A surface rich in lysine and arginine poses a double problem for a binder: the charged tips need partners or water, while the hydrocarbon stems and nearby nonpolar residues offer places to pack. The helical site considered here, on the bacterial transcriptional regulator MntR, presented such a mixture.

The target sequence was: MGALTEGLEDYLEAVLLEEKDRRFVRTKDLAKRLGVTSPSVSAAVKALATAGLVNHESYGHIELTPKGRKRAQLVYSRHRTLYRLFAKTLGLPARISETNACAMEHRLDAGAVRKLMRLLEFLERKAGASDAFAAELEKALGDD

The starting minibinder, 79 residues long, was: SEREREIEEFFAALMDIVWNRFQFLDDIFDARGREIEAAGGEDEEEELAALEAEADRSDEAFDEMLFELEEMEDAELAQ

Backbone model:
Amino acid sequence: MGALTEGLEDYLEAVLLEEKDRRFVRTKDLAKRLGVTSPSVSAAVKALATAGLVNHESYGHIELTPKGRKRAQLVYSRHRTLYRLFAKTLGLPARISETNACAMEHRLDAGAVRKLMRLLEFLERKAGASDAFAAELEKALGDD
Amino acid sequence: SEREREIEEFFAALMDIVWNRFQFLDDIFDARGREIEAAGGEDEEEELAALEAEADRSDEAFDEMLFELEEMEDAELAQ
């Protein structure tokens, strides 16, 4: 049994993103965002609370702890970096890119993700500056 | 330990500052996008594409700052 499950990290990230639009994050808000049932959300929130990542009030309000907020912010950034790799650099469909990003984001160490991000930025700059390079990159990523 | 907890809390506060600035910029990009769409000018597609590129660069800068803060935290905890 590994660290926080992939599903629980999705819930943690969802709390962070819901805070952008809401003063108080509730179980029903997470259920709508994630497309899951309210009992499933309640179970996930309890697990996150046990791990010290959220506080869950009797009114159904969900708050990130400082530890939880740091974890959620990092999960969010890793997810977006990996999504950019699959969707923009590798040209994969959005749904597949999302699935791959979610599957990988908690398995990579920070140094690896940072180097990946810098590689992606480098490739984007070269492709933007040279049509020939962009064509070579596209051909290299094509099927054989 | 108390030292490890203090380090973790310090970096959590820094990451939150960076996050809040990113959310503010994201709101600005959203508002500019709505303004461009409302104007409906002849160059709307080009202007939205340019705005998207600027937002992408902002996202990348934010992600890099968070990763750097995480690495700095790891280094402090290792001492």
């Amino acid at each position: 049994m590994g660290a926080l499950t992939e599903g629980l990290e999705d819930y943690l990230e969802a709390v962070l993103l819901e805070e952008k639009d809401r003063r108080f994050v509730r179980t029903k808000d997470l259920a709508k965002r994630l497309g899951v049932t309210s009992p499933s959300v309640s179970a996930a929130v309890k697990a996150l609370a046990t791990a010290g990542l959220v506080n869950h009030e009797s009114y159904g309000h969900i708050e990130l702890t400082p530890k939880g907020r740091k974890r959620a912010q990092l999960v969010y950034s890793r997810h977006r970096t990996l999504y950019r790799l699959f969707a923009k650099t590798l040209g994969l469909p959005a749904r597949i890119s999302e699935t791959n990003a979610c599957a990988m984001e908690h398995r990579l160490d920070a140094g690896a993700v940072r180097k990946l991000m810098r590689l992606l930025e480098f490739l984007e700059r070269k492709a933007g500056a040279s049509d020939a390079f962009a064509a070579e990159l596209e051909k290299a990523l094509g099927d054989d | 330990s108390e030292r490890e907890r203090e380090i973790e809390e310090f970096f959590a506060a820094l990451m939150d500052i960076v996050w809040n600035r990113f959310q503010f910029l994201d709101d600005i990009f959203d508002a500019r996008g709505r303004e461009i769409e409302a104007a409906g000018g002849e160059d709307e597609e080009e202007e939205l594409a340019a705005l998207e590129a600027e937002a992408d660069r902002s996202d990348e800068a934010f992600d890099e700052m968070l990763f750097e803060l995480e690495e700095m935290e790891d280094a402090e905890l290792a001492q």

All structures and binding outcomes were computed from models of the complex, not measured. Each design was made from, and compared with, the parent sequence, meaning the best one so far. Replacements always refer to binder residues.

## Design 1: A12M

Methionine replaced A12 in the binder's first helix. The starting binder had no reliable placement on the target, so none of its contacts could be assigned. Carrying A12M, the binder was predicted to attach less firmly. Its placement remained uncertain, leaving the extra bulk as only a possible cause.

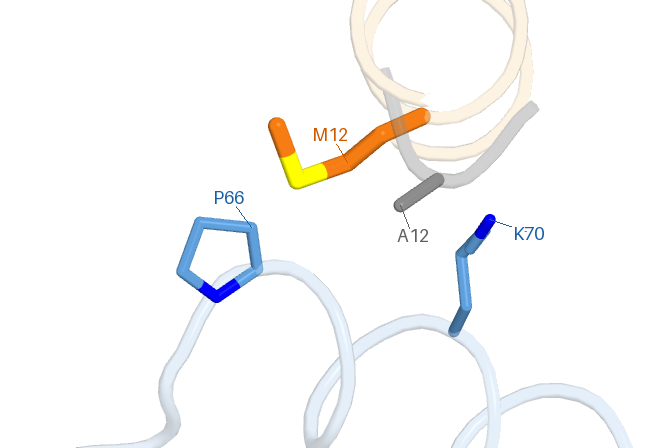
A12M is shown near target P66 and K70, with the old side chain gray, the new one orange and target residues blue. These views use one predicted model apiece and draw its polar contacts as dashes; the text counts only contacts that most of the models share.

## Design 2: D26E

D26E lengthened an acidic side chain in the first helix by one carbon. According to the prediction, the variant bound about as well as the parent sequence, which was retained. The charge was conserved, but no dependable model showed what it faced.

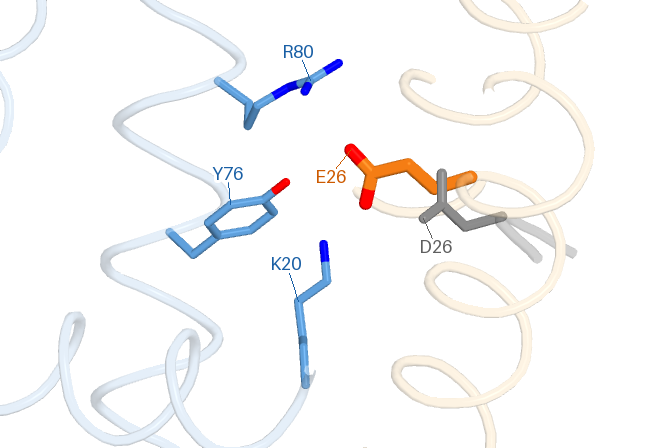
D26E is shown with target K20, Y76 and R80.

## Design 3: M15F, L66E and E73F

This design put aromatic rings at positions 15 and 73 and an acid in place of L66. With these replacements, predicted binding came out weaker than for the parent sequence. The binding geometry was unresolved, and no single change could be blamed.

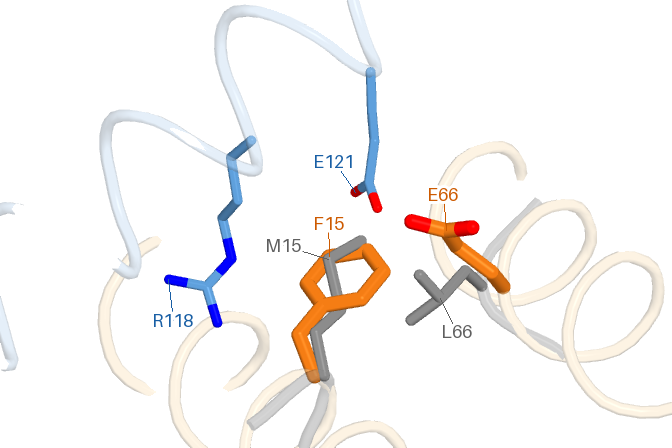
M15F and L66E are shown with target R118 and E121, the old binder overlaid on the new pose.

## Design 4: W19I

In the first helix, the broad ring of W19 gave way to a smaller, branched isoleucine. Introducing W19I led to looser computed binding. No contacts could be trusted, but nonpolar character alone was apparently insufficient here.

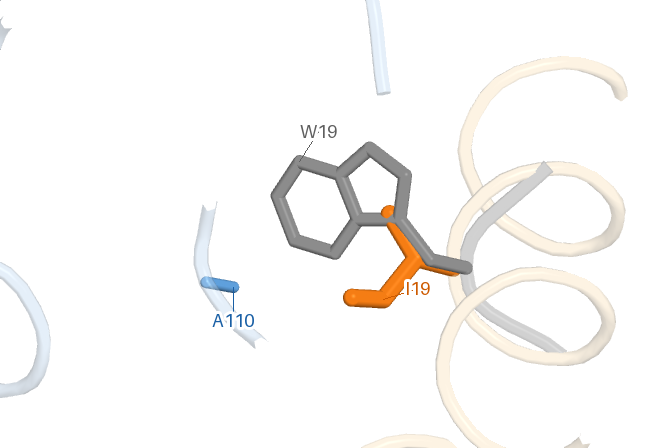
W19I is shown with target A110, the old binder overlaid on the new pose.

## Design 5: E60M, F67Q and E73V

In the second helix, two acids became nonpolar and aromatic F67 became polar. Carrying all three replacements, the binder was expected to hold the target less firmly. Their effects could not be separated, and the complex stayed poorly defined.

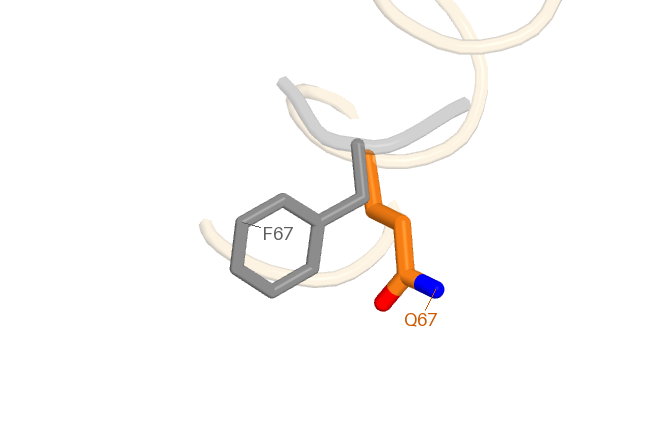
F67Q is shown with the old binder overlaid on the new pose and no target residue close enough to draw.

## Design 6: D16N, L66S and E71Q

Two acids became neutral amides, and L66 shrank to serine. The prediction had this variant binding worse than the parent sequence, again without a credible placement. Losing negative charge against a basic site may have mattered, as may losing the leucine.

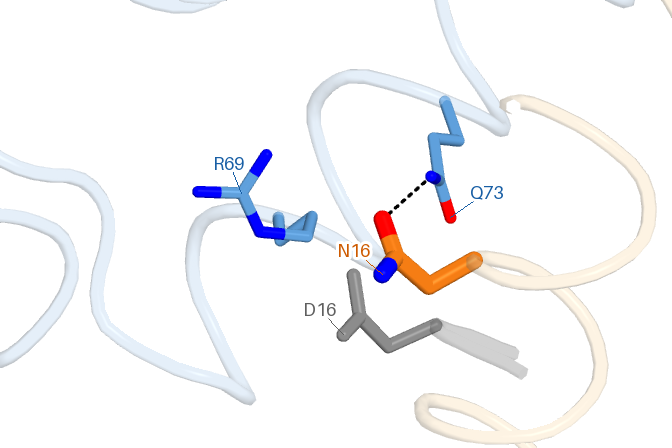
D16N is shown with target R69 and Q73.

## Design 7: W19N

A small, polar asparagine took the place of W19. With W19N, modelled binding came out weaker, so the starting binder remained the parent sequence. Contacts were still unknown, but the isoleucine and asparagine results together suggested that the large ring was useful.

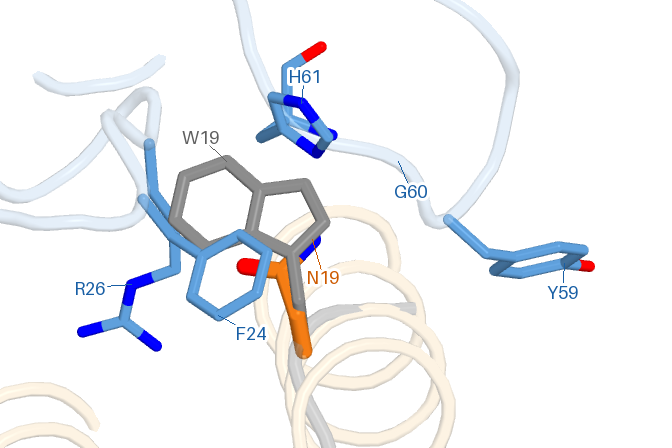
W19N is shown with target F24, R26, Y59, G60 and H61, the old binder overlaid on the new pose.

## Design 8: D63T

Neutral threonine replaced D63, a second-helix acid with no assignable partners. Introducing D63T gave tighter predicted binding, and this became the parent sequence. The binder now adopted a well-defined position, with T63 resting against target S77 and M117. A carboxylate is costly to strip of water, so threonine, with its methyl and hydroxyl groups, probably suited this uncharged spot better.

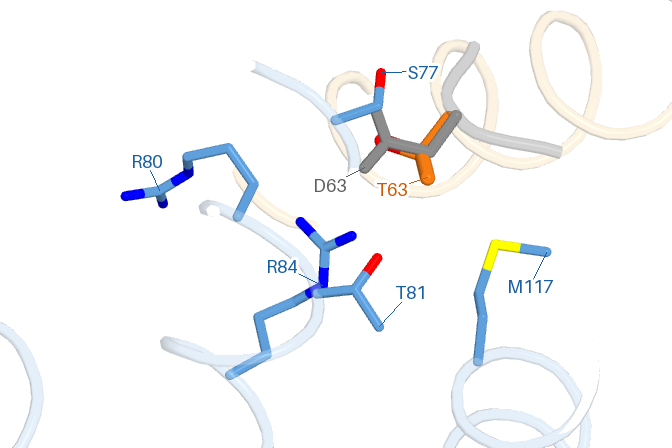
D63T is shown with target S77, R80, T81, R84 and M117.

## Design 9: E60R

E60R reversed the charge of a residue that had formed salt bridges with target R84 and K88 while lying near the like-charged target E124. Carrying E60R, the binder was predicted to attach more firmly, and the replacement was kept. R60 paired with target E124 and lay against target R84 despite their shared charge. Elsewhere, binder D74 gained a salt bridge to target R114. The new pairings apparently outweighed those given up.

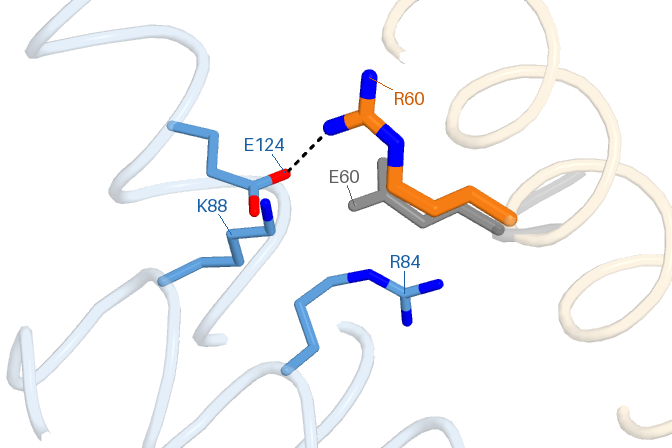
E60R is shown with target R84, K88 and E124.

## Design 10: M15F

Phenylalanine replaced M15, which had nestled against target K70 and L74. According to the prediction, the variant bound worse than the parent sequence. F15 touched the same residues, but binder A12, F22 and D26 lost their respective contacts with target K70, Y76 and K20. Although hydrogen bonds formed elsewhere, the rigid ring may have shifted a helix that flexible methionine had allowed to settle.

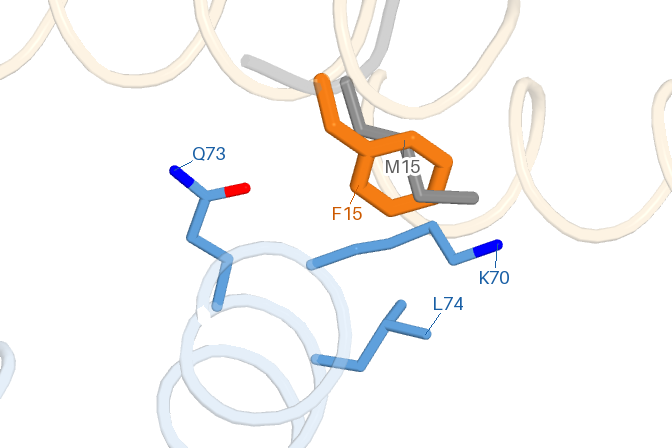
M15F is shown with target K70, Q73 and L74.

## Design 11: Q23L

Leucine replaced Q23, which had only grazed target K20. With Q23L, computed binding came out about equal, and the parent sequence stayed. L23 packed against target K20 and the second helix added contacts, but binder D30 and D74 lost their salt bridges to target K20 and R114. Gains and losses plausibly cancelled.

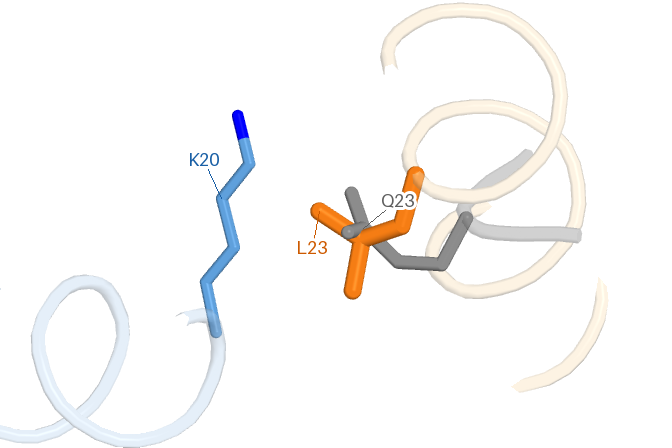
Q23L is shown with target K20.

## Design 12: W19D, D59H and T63D

Aspartates replaced W19 and T63, and histidine replaced D59. W19 had covered target L16, Q73 and Y76, and T63 had touched target S77. D59 had hydrogen-bonded to target Y76 and paired with target R80 and R84. Introducing the three together produced far looser predicted binding, and the binder no longer had a reliable placement. Earlier designs pointed to both W19D and T63D as likely contributors, while the share of D59H was unknown.

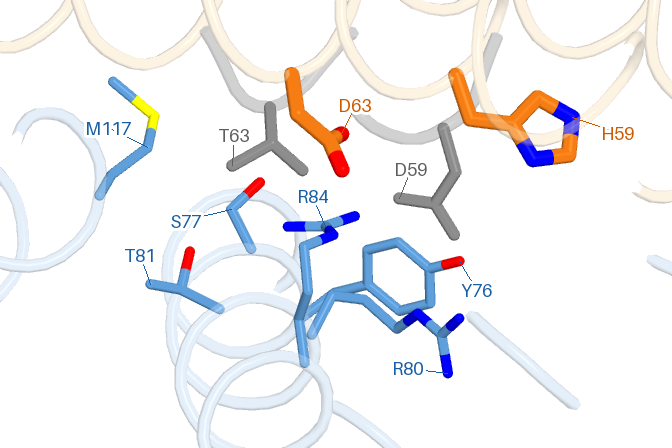
D59H and T63D are shown with target Y76, S77, R80, T81, R84 and M117, the variant overlaid on the earlier design's pose.

## Design 13: A12D

A12, whose methyl group had sat against target K70, became aspartate. Carrying A12D, the binder was expected to attach far less firmly, and its position became uncertain. An acid beside a lysine does not guarantee a salt bridge. Since methionine had also fared worse, this spot probably had room for only a small side chain.

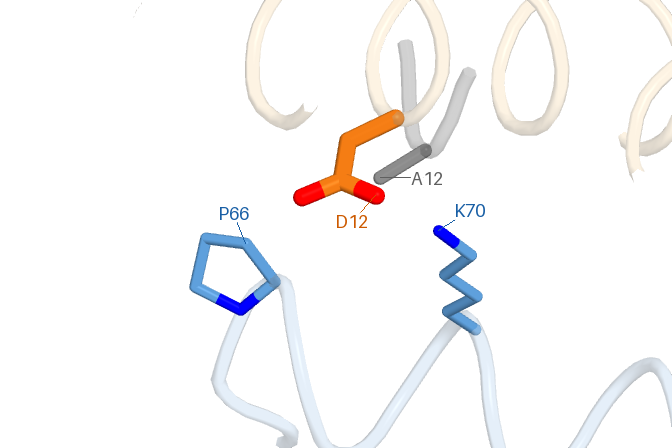
A12D is shown with target P66 and K70.

## Design 14: F67P

Proline replaced F67, whose ring had lain among target S77, R78, V113, R114 and M117. The prediction had this variant binding worse than the parent sequence. Of those target residues, P67 reached only R114. Lost packing was a likely cause, perhaps compounded by proline's tendency to disrupt helices.

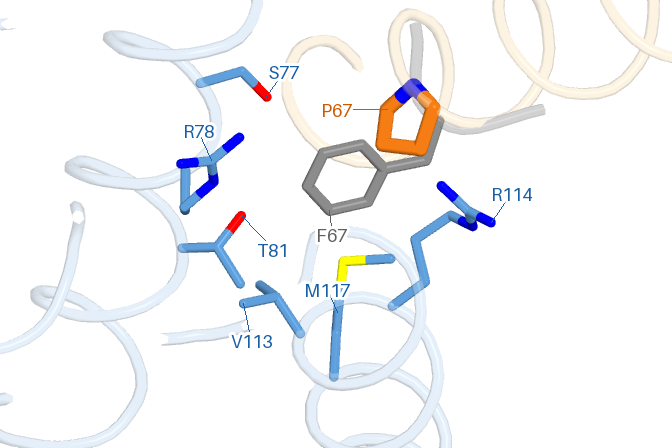
F67P is shown with target S77, R78, T81, V113, R114 and M117.

## Design 15: E8D, D30H and D74E

This design shortened E8, turned D30 into histidine and lengthened D74. E8 had just brushed target K70, while D30 and D74 had paired with target K20 and R114, respectively. With these replacements, predicted binding came out stronger, and all three were carried forward.

D8 made a salt bridge and a backbone hydrogen bond with target K70, E74 kept the pairing with target R114, and H30 had no lasting partner. Binder A12 and E71 also gained packing against target P66 and R114. Better-placed acids may have helped, though no replacement was tested alone.

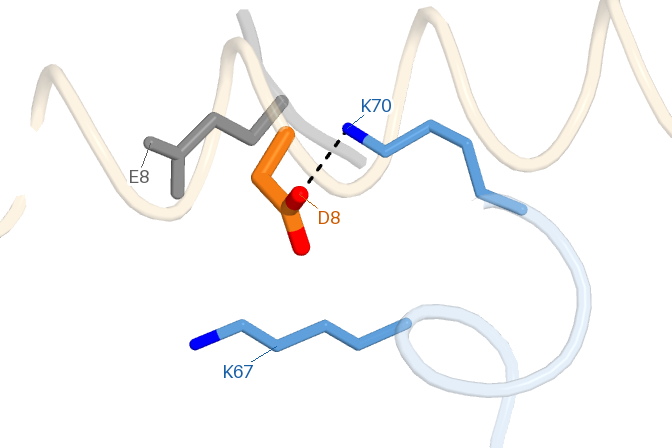
E8D is shown with target K67 and K70.

## Design 16: E74N

A shorter, neutral asparagine replaced E74, a salt-bridge partner of target R114. Introducing E74N loosened the modelled binding. N74 made no consistent contact, although binder E52 and T63 gained polar links to target K88 and R84. Both aspartate and glutamate had reached the arginine from position 74, so the missing charge was the likely cause.

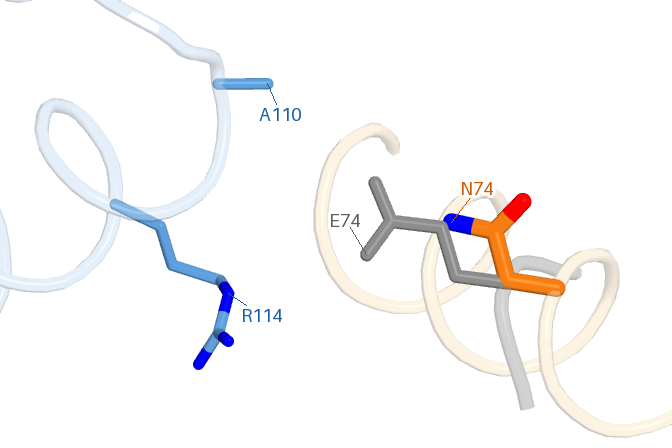
E74N is shown with target A110 and R114.

## Design 17: F62R

Arginine replaced F62, which had leaned on target Y76. Carrying F62R, the binder was predicted to attach more firmly, and the replacement was kept. R62 scarcely reached target Y76, while binder D16, F22 and L66 lost their respective contacts with target R69, Y76 and Q73. The contacts did not explain the improvement.

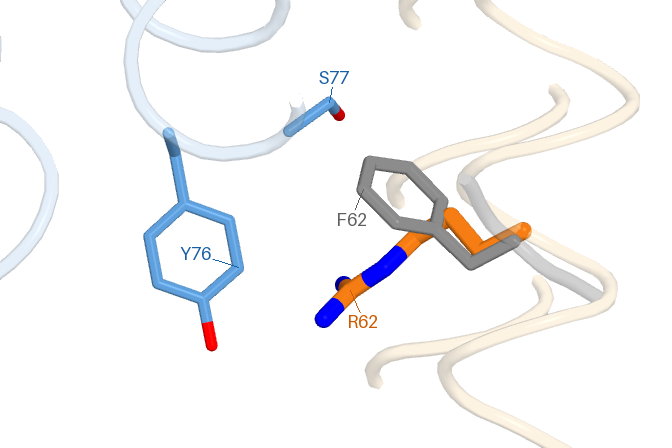
F62R is shown with target Y76 and S77.

## What the predictions favored

Design 17 was the best overall, with a well-defined interface and far better predicted binding than the start. It carried E8D, D30H, E60R, F62R, D63T and D74E.

Its sequence was: SEREREIDEFFAALMDIVWNRFQFLDDIFHARGREIEAAGGEDEEEELAALEAEADRSDRARTEMLFELEEMEEAELAQ

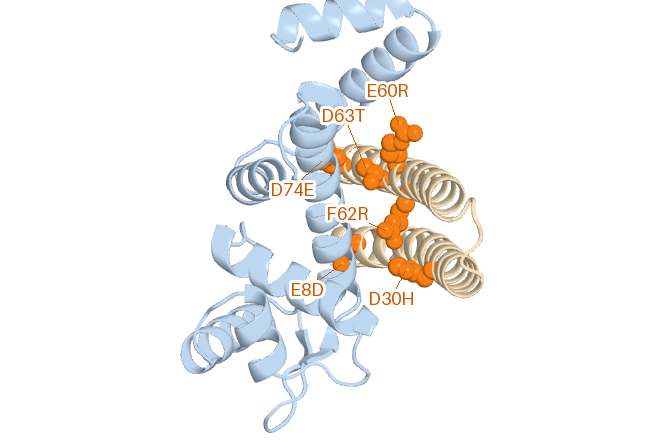
The final complex is shown with the target pale blue, the binder pale orange and side chains that differ from the start as orange spheres.

The predictions favored an aromatic anchor on each binder helix: W19 against target L16, Q73 and Y76, and F67 against the patch around target V113 and M117. They also preferred small alanine at position 12, flexible methionine at 15 and neutral threonine at 63.

Around these residues, binder acids met the target's bases: D8 and E73 paired with target K70, D26 with target K20, D59 with target R80, E70 and E74 with target R114, and E71 with target R118. Most of these pairings were not tested individually. Arginine was favored at binder position 60, within reach of target E124, and at 62 for reasons that remained unclear.

The predictions argued against shrinking either anchor, enlarging A12, putting phenylalanine at 15 or removing the acid at 74. Even on this basic surface, they disfavored aspartate at the packing positions 12 and 63.